The starting design is a nanobody directed at a peptidoglycan binding-like domain-containing protein from Nostocales.

Target sequence: MVASAEITMLTLREGDTDNEGIYYGVTLVQELLVALNELPASALSGNFDETTRQAVMRFQEKVGLNADGIVGPRTWRVLGDVLVSGIDDFLQL

Starting nanobody: QVQLQESGGGLVQAGGSLRLSCAVSGITFSYYPMYWYRQAPGKQRELVAIIIPGGLARYADSAKGRFTISRDNTKNTVYLQMDNLKPEDTAVYYCNAKLGKEEYWGQGTQVTVSS

Predicted structure:
Amino acid sequence: MVASAEITMLTLREGDTDNEGIYYGVTLVQELLVALNELPASALSGNFDETTRQAVMRFQEKVGLNADGIVGPRTWRVLGDVLVSGIDDFLQL
Amino acid sequence: QVQLQESGGGLVQAGGSLRLSCAVSGITFSYYPMYWYRQAPGKQRELVAIIIPGGLARYADSAKGRFTISRDNTKNTVYLQMDNLKPEDTAVYYCNAKLGKEEYWGQGTQVTVSS
Repeated sequence: MVASAEITMLTLREGDTDNEGIYYGVTLVQELLVALNELPASALSGNFDETTRQAVMRFQEKVGLNADGIVGPRTWRVLGDVLVSGIDDFLQL
Repeated sequence: QVQLQESGGGLVQAGGSLRLSCAVSGITFSYYPMYWYRQAPGKQRELVAIIIPGGLARYADSAKGRFTISRDNTKNTVYLQMDNLKPEDTAVYYCNAKLGKEEYWGQGTQVTVSS
């Protein structure tokens, strides 16, 4: 039997912080939202605050997800897709 | 719901210019890398140019120096300016958007370059 392993990102929501022994997933979400112009760089904090929640909701609305402000598996996948799509084709030219 | 609509093709004499446009609806355009492909009769479809979010562009060797891809995120439109056209540029030109596993194509616009 061959076990299938998938990388599971932590579900993140308002109130989560990177200083609770959880690896820095909040900062990563915030940096991705900055790269998408949904969050100003001044709001990088490592704390999933109301400003971060609203930025996640705006992103979710724009990509057709349920805009609950929670970064679960679907939101993680679409964040990754948006930020890396086209790079391979771009580099091959 | 997602629509990519090309325009601006036509018949032009060698050495001439055309500007292709592709209007996009149904997606958040600013998040998508945008592509122009072309397909000449009897040949495989080939990538001509790409513009990624943020506006950086690259070109196939056959297009470098003659074609310019650009985008206007306020109009949800990507452009291909084609200068110094040659008969070998004759093809159907397709607009394409890709994001992760999502992929959308326009119906194509014919460009015909006469000698």

Residues are numbered sequentially along each chain, not by an antibody scheme. All structures and outcomes here are computed predictions, and no binding has been measured.

The binder's Y31, in CDR1, lies against target L36, F59, K62, V63 and V82 and hydrogen-bonds to E38. Its P33 rests on target S85 and G86, while its Y35 and K98 engage target D89. In CDR2, I50, I52, L56 and R58 gather around target F90. The starting design is the first running best.

## Variant 1: A57T

Problem: Binder A57, in CDR2, only grazes target F90. Would adopting A57T improve our predicted hit?

Solution: Yes, an improvement, and it becomes the running best. T57 still just grazes F90. Elsewhere, binder S30 gains a hydrogen bond to the target's L36 backbone, and binder L99 leaves V82. Any benefit is probably indirect.

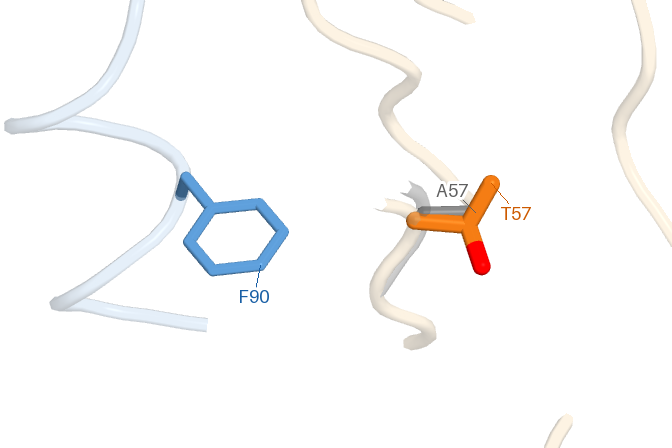
A57T near target F90, with the old binder laid onto the new pose, the old side chain gray, the new one orange and target residues blue. Each close-up shows one of several predicted models, with close polar atoms joined by dashes; the text goes by what most predictions agree on, which may be fewer bonds.

## Variant 2: E103R

Problem: Binder E103, in CDR3, has no steady target contact. Does E103R leave predicted affinity intact?

Solution: No, it drops sharply. R103 forms a salt bridge with target D89, but binder S30 loses its bond to L36 and binder P33 leaves S85. Reaching D89 may pull CDR1 out of position.

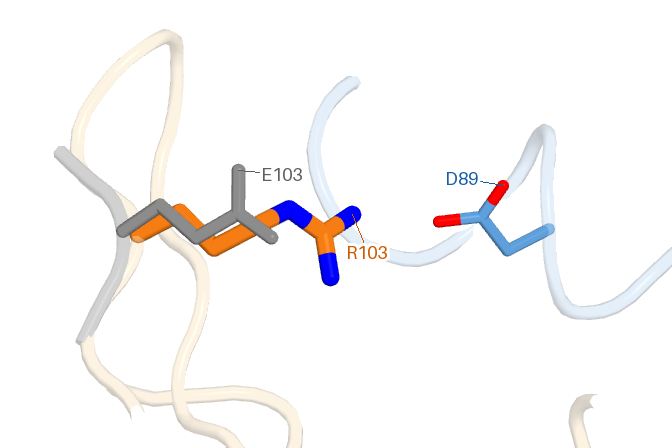
E103R and target D89, with the old binder laid onto the new pose.

## Variant 3: P53F

Problem: Binder P53, in CDR2, sits against target V82, L83 and S85. Is the target predicted to be bound less tightly after P53F?

Solution: No, about equally tightly, and proline stays. F53 keeps L83 and trades V82 and S85 for A35 and L36. The new hydrophobic contacts may simply offset those lost.

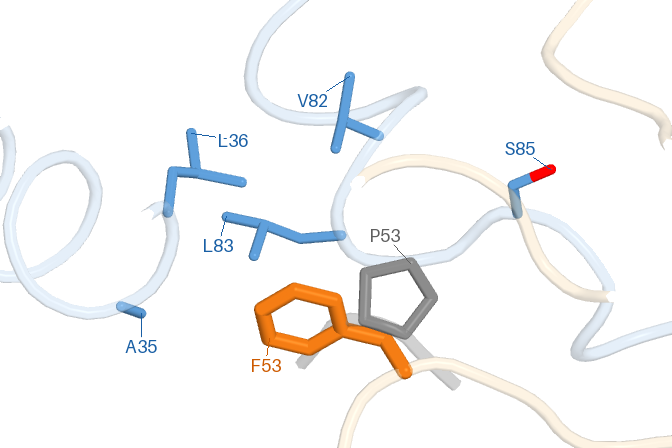
P53F with target A35, L36, V82, L83 and S85.

## Variant 4: I52T

Problem: Binder I52, in CDR2, nestles against target G86 and F90. Could I52T give a tighter predicted hold?

Solution: No, a far looser one, with no reliable pose. Threonine is smaller and more polar, so it probably covers this nonpolar surface poorly.

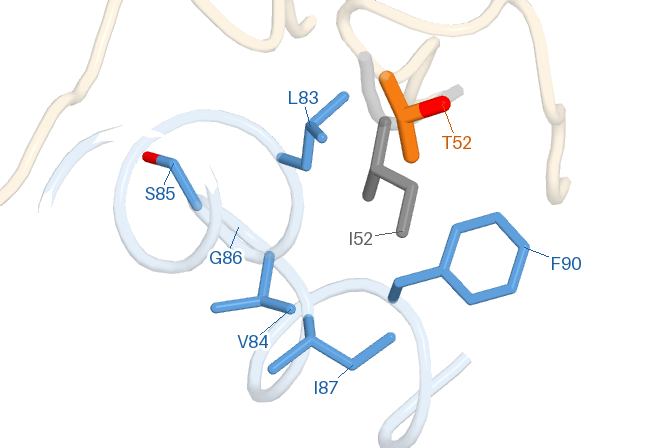
I52T beside target L83 through I87 and F90.

## Variant 5: Y31D

Problem: Binder Y31 contacts target L36, F59, K62, V63 and V82 and hydrogen-bonds to E38. Would swapping the running best for Y31D improve the predicted hit?

Solution: No, a large setback, and the model cannot place the binder with confidence. A short, charged aspartate is unlikely to fill this mostly hydrophobic pocket, and may repel E38.

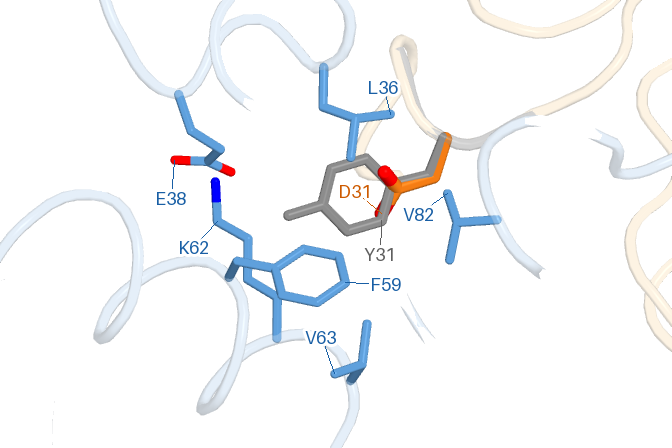
Y31D laid onto the earlier pose, with target L36, E38, F59, K62, V63 and V82.

## Variant 6: Y59A

Problem: Binder Y59, in CDR2, only brushes target L93. Is predicted affinity unchanged by Y59A?

Solution: No, it actually increases, and Y59A joins A57T in the running best. A59 brushes L93 too. The ring appears dispensable, but the contacts do not explain the gain.

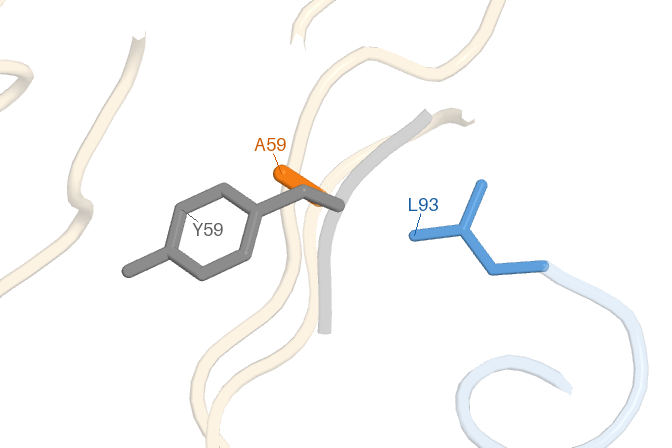
Y59A near target L93.

## Variant 7: R58Y

Problem: Binder R58, in CDR2, hydrogen-bonds to the backbone of target F90 and L91 and lies against F90 and L93. Is the target expected to be bound less tightly after R58Y?

Solution: Yes, far less tightly, and no dependable pose emerges. A rigid, neutral ring probably cannot replace a flexible, positive side chain that reaches backbone oxygens near the end of the target chain.

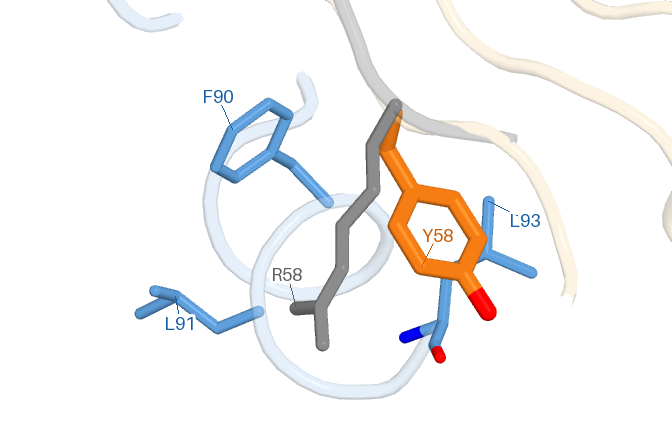
R58Y laid onto the earlier pose, with target F90, L91 and L93.

## Variant 8: G54L

Problem: Binder G54, in CDR2, makes a backbone-to-backbone hydrogen bond with target L83. Could G54L tighten the modelled hold?

Solution: Yes, greatly, and the running best is now A57T/Y59A/G54L. L54 keeps the backbone bond and also packs against L83. The gain likely comes from burying hydrophobic surface that glycine leaves uncovered.

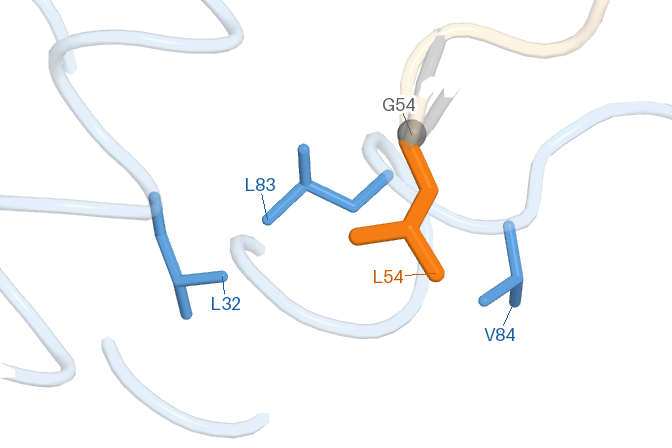
G54L with target L32, L83 and V84.

## Variant 9: S30L

Problem: Binder S30, in CDR1, touches target L36 and hydrogen-bonds to its backbone. Would S30L make a better predicted hit?

Solution: No, a large setback. L30 touches target N37 instead and lacks the bond. The binder's framework residue N73 loses its contacts with A35 and N37, and R58 loses a bond to the L93 backbone. This edge seems to suit a small hydrogen-bonding residue.

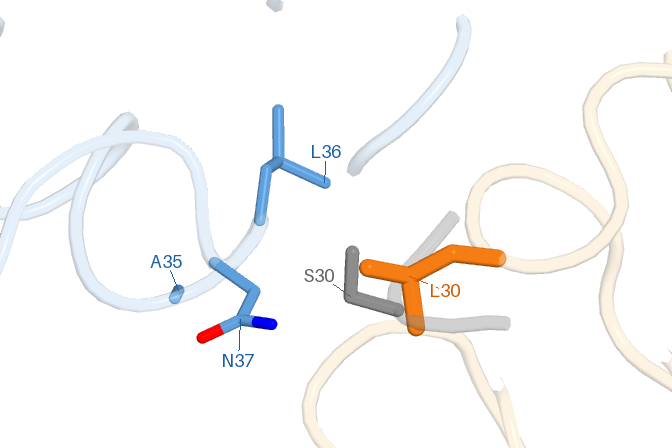
S30L with target A35, L36 and N37.

## Variant 10: P33D

Problem: Binder P33, in CDR1, rests on target S85 and G86. Does predicted affinity survive P33D?

Solution: No, it falls steeply. D33 hydrogen-bonds to S85 and the G86 backbone, but binder I52 leaves G86, and binder P53 leaves V82 and S85. The new bonds probably fail to repay the lost packing and the cost of burying a charge.

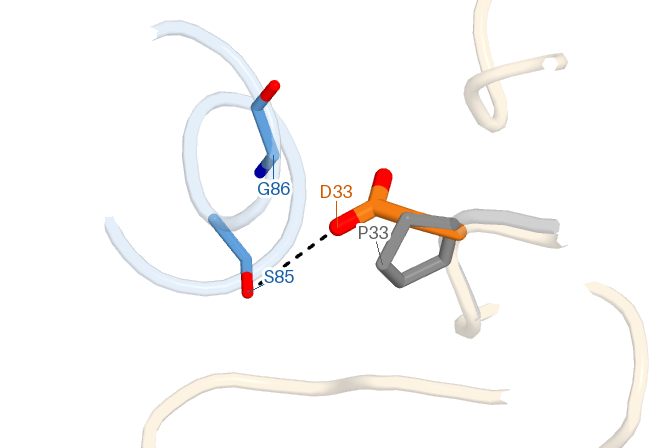
P33D with target S85 and G86.

## Variant 11: P33G

Problem: The running best retains P33 against target S85 and G86. Does the model have the target bound less tightly after P33G?

Solution: Yes, less tightly. G33 hardly reaches S85. Binder Y31 and I52 gain contacts with that serine, while binder P53, R58 and N73 each lose some elsewhere. Together with P33D, this suggests that proline's compact, nonpolar ring helps seat the binder.

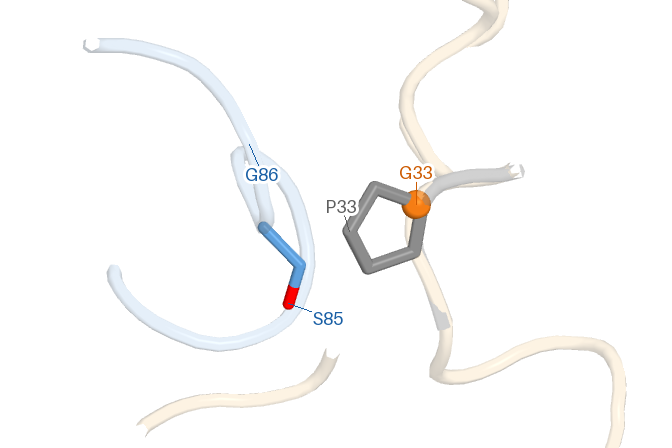
P33G with target S85 and G86.

## Variant 12: Y31M

Problem: Binder Y31 occupies the pocket between target L36, F59, K62, V63 and V82, bonded to E38. Could Y31M give a tighter computed hold?

Solution: No, a much looser one. M31 keeps F59, K62, V63 and V82 but loses L36 and the E38 bond. Hydrophobicity alone seems insufficient, though the variant cannot separate the value of the ring from that of its hydroxyl.

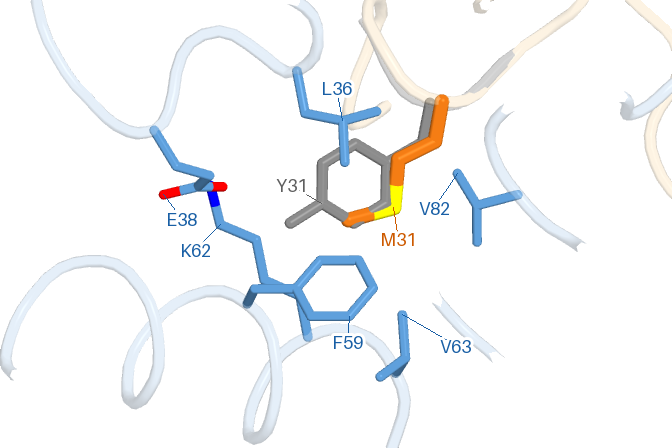
Y31M with target L36, E38, F59, K62, V63 and V82.

## Variant 13: L99M

Problem: Binder L99, in CDR3, now only skims target S85. Would switching to L99M improve the predicted hit?

Solution: No, it is a lateral change, and leucine stays. M99 settles more fully against S85, but a nonpolar chain probably gains little from a small, polar partner.

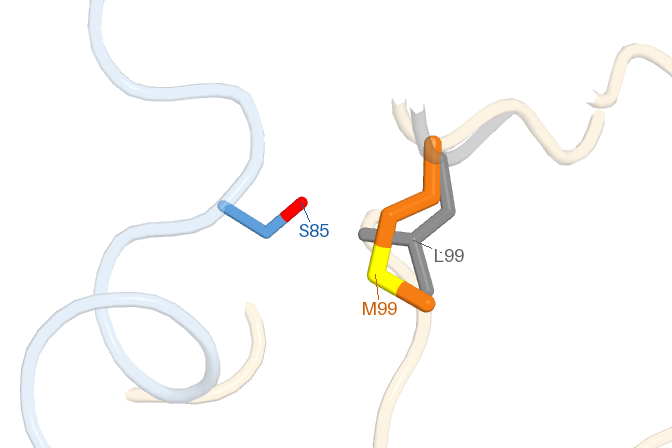
L99M near target S85.

## Variant 14: R58K

Problem: Binder R58 now hydrogen-bonds to the backbone of target F90, L91 and L93 and packs against F90 and L93. Does R58K leave predicted affinity intact?

Solution: Yes, it is intact, though the running best keeps arginine. K58 reproduces these contacts. Set beside R58Y, this suggests that a long, positively charged hydrogen-bond donor is what matters.

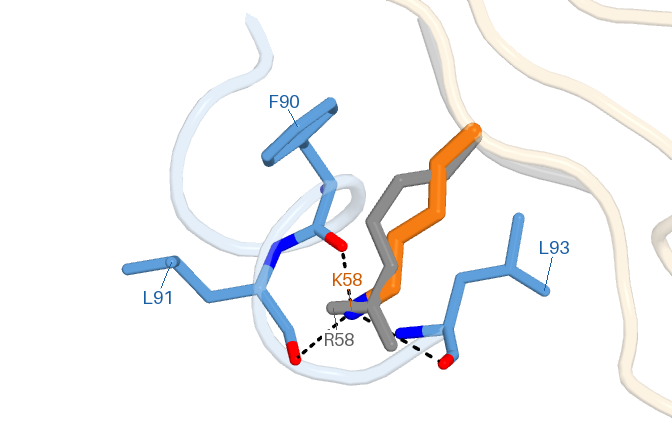
R58K with target F90, L91 and L93.

## Variant 15: Y31V

Problem: Binder Y31 reaches from the pocket around target F59 and V63 to E38. Is binding predicted to be less tight after Y31V?

Solution: Yes, far less tight, and the pose becomes uncertain. Valine is probably too short to fill the pocket and, like methionine, has no hydroxyl to offer E38.

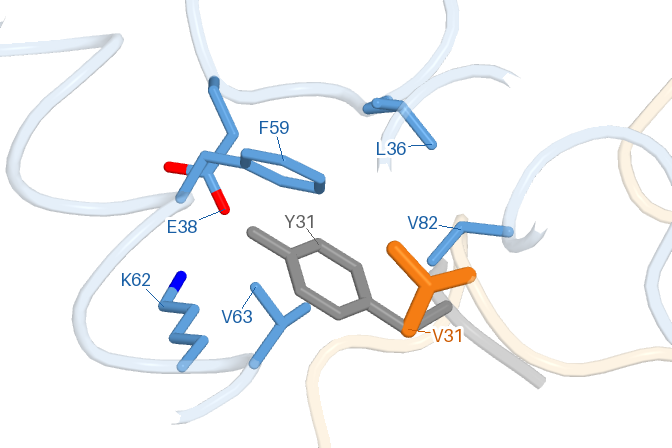
Y31V with target L36, E38, F59, K62, V63 and V82.

## Variant 16: T57Y

Problem: Binder T57 makes only glancing contact with target F90. Could T57Y strengthen the predicted hold?

Solution: No, the hold stays similar, and threonine remains. Y57 makes no more of F90, suggesting that the side chain points away from the target.

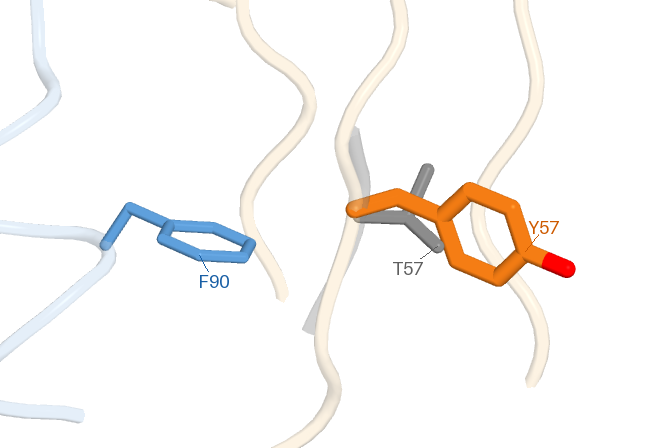
T57Y near target F90.

## Variant 17: T57V

Problem: Binder T57 still grazes target F90. Would T57V, which replaces its hydroxyl with a methyl group, improve the predicted hit?

Solution: No, it is a sideways move and is not kept. V57 also grazes F90, and binder R58 loses its bond to the L93 backbone at no evident cost. The threonine hydroxyl appears unnecessary.

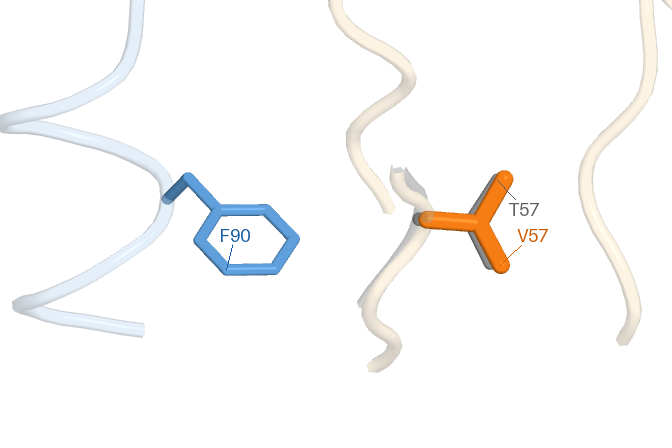
T57V near target F90.

## Variant 18: P53Y

Problem: Binder P53 lies against target V82, L83 and S85, next to binder L54. Does P53Y preserve predicted affinity?

Solution: No, it drops sharply. Y53 contacts A35 and L83, while binder L54 loses both its backbone bond and its packing with L83. The bulky ring probably pushes its neighbour off the target.

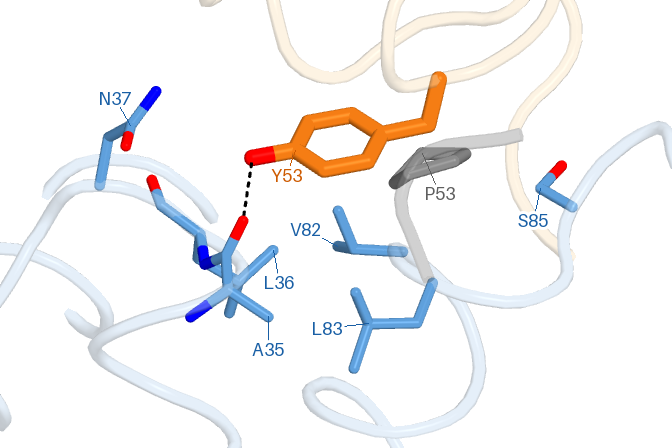
P53Y with target A35, L36, N37, V82, L83 and S85.

## Variant 19: P53F

Problem: Binder P53 still touches target V82, L83 and S85, but the running best has gained Y59A/G54L since variant 3. Is the target predicted to be bound less tightly after P53F now?

Solution: Yes, far less tightly. F53 reaches target L32, A35, L36 and L83, but binder L54 loses its backbone bond to L83, and binder S30 and Y31 lose packing with L36 and V82, respectively. A ring tolerated beside glycine probably competes with leucine for room, so a neutral result need not transfer to a new background.

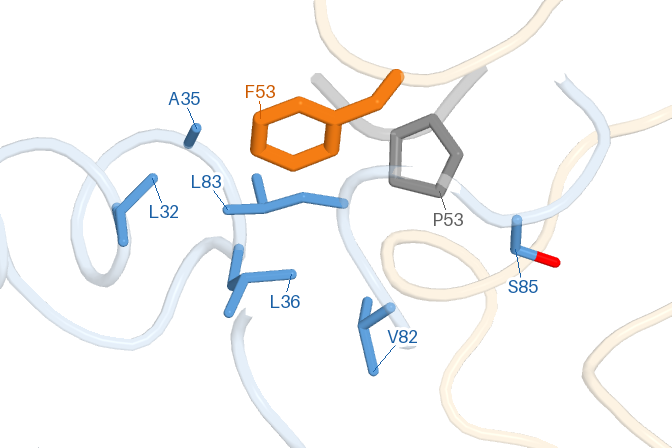
P53F with target L32, A35, L36, V82, L83 and S85.

## What the target wants

The best design overall is A57T/Y59A/G54L, predicted to bind far better than the start and with a confidently modelled interface.

Final sequence: QVQLQESGGGLVQAGGSLRLSCAVSGITFSYYPMYWYRQAPGKQRELVAIIIPLGLTRAADSAKGRFTISRDNTKNTVYLQMDNLKPEDTAVYYCNAKLGKEEYWGQGTQVTVSS

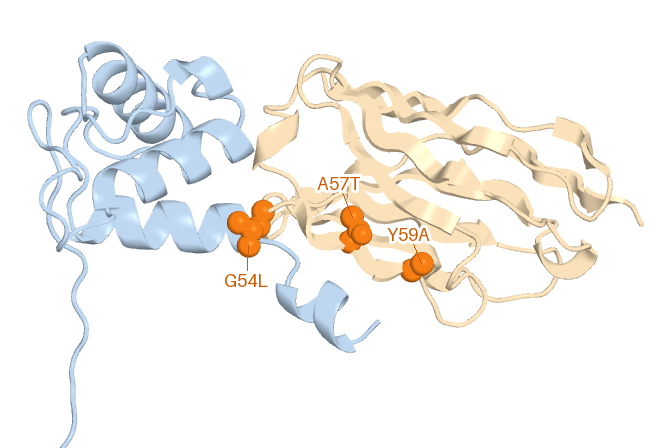
The final complex, with the target pale blue, the binder pale orange and side chains that differ from the start as orange spheres.

In the binder's CDR1, the predictions favor tyrosine at 31, filling the pocket around target F59 and V63 and bonding to E38. They also favor a small hydrogen-bonding serine at 30 beside target L36, and proline at 33 against target S85 and G86.

In CDR2, they favor hydrophobic isoleucine at 52, compact proline at 53 and leucine at 54, which covers target L83 while keeping the backbone bond. Position 58 suits arginine or lysine, reaching the backbone of target F90, L91 and L93. Position 57 accepts threonine, valine or tyrosine, and alanine is preferred to tyrosine at 59, for reasons the contacts do not show. Binder Y35, L47, I50, L56 and N73 also contact the target, but no variant tests them.

The predictions disfavor shrinking Y31 or I52, placing leucine at 30 or tyrosine at 58, swapping P33 for glycine, and putting an aromatic ring at 53 beside L54. They also disfavor new polar contacts that come at the expense of existing packing, as with P33D and E103R.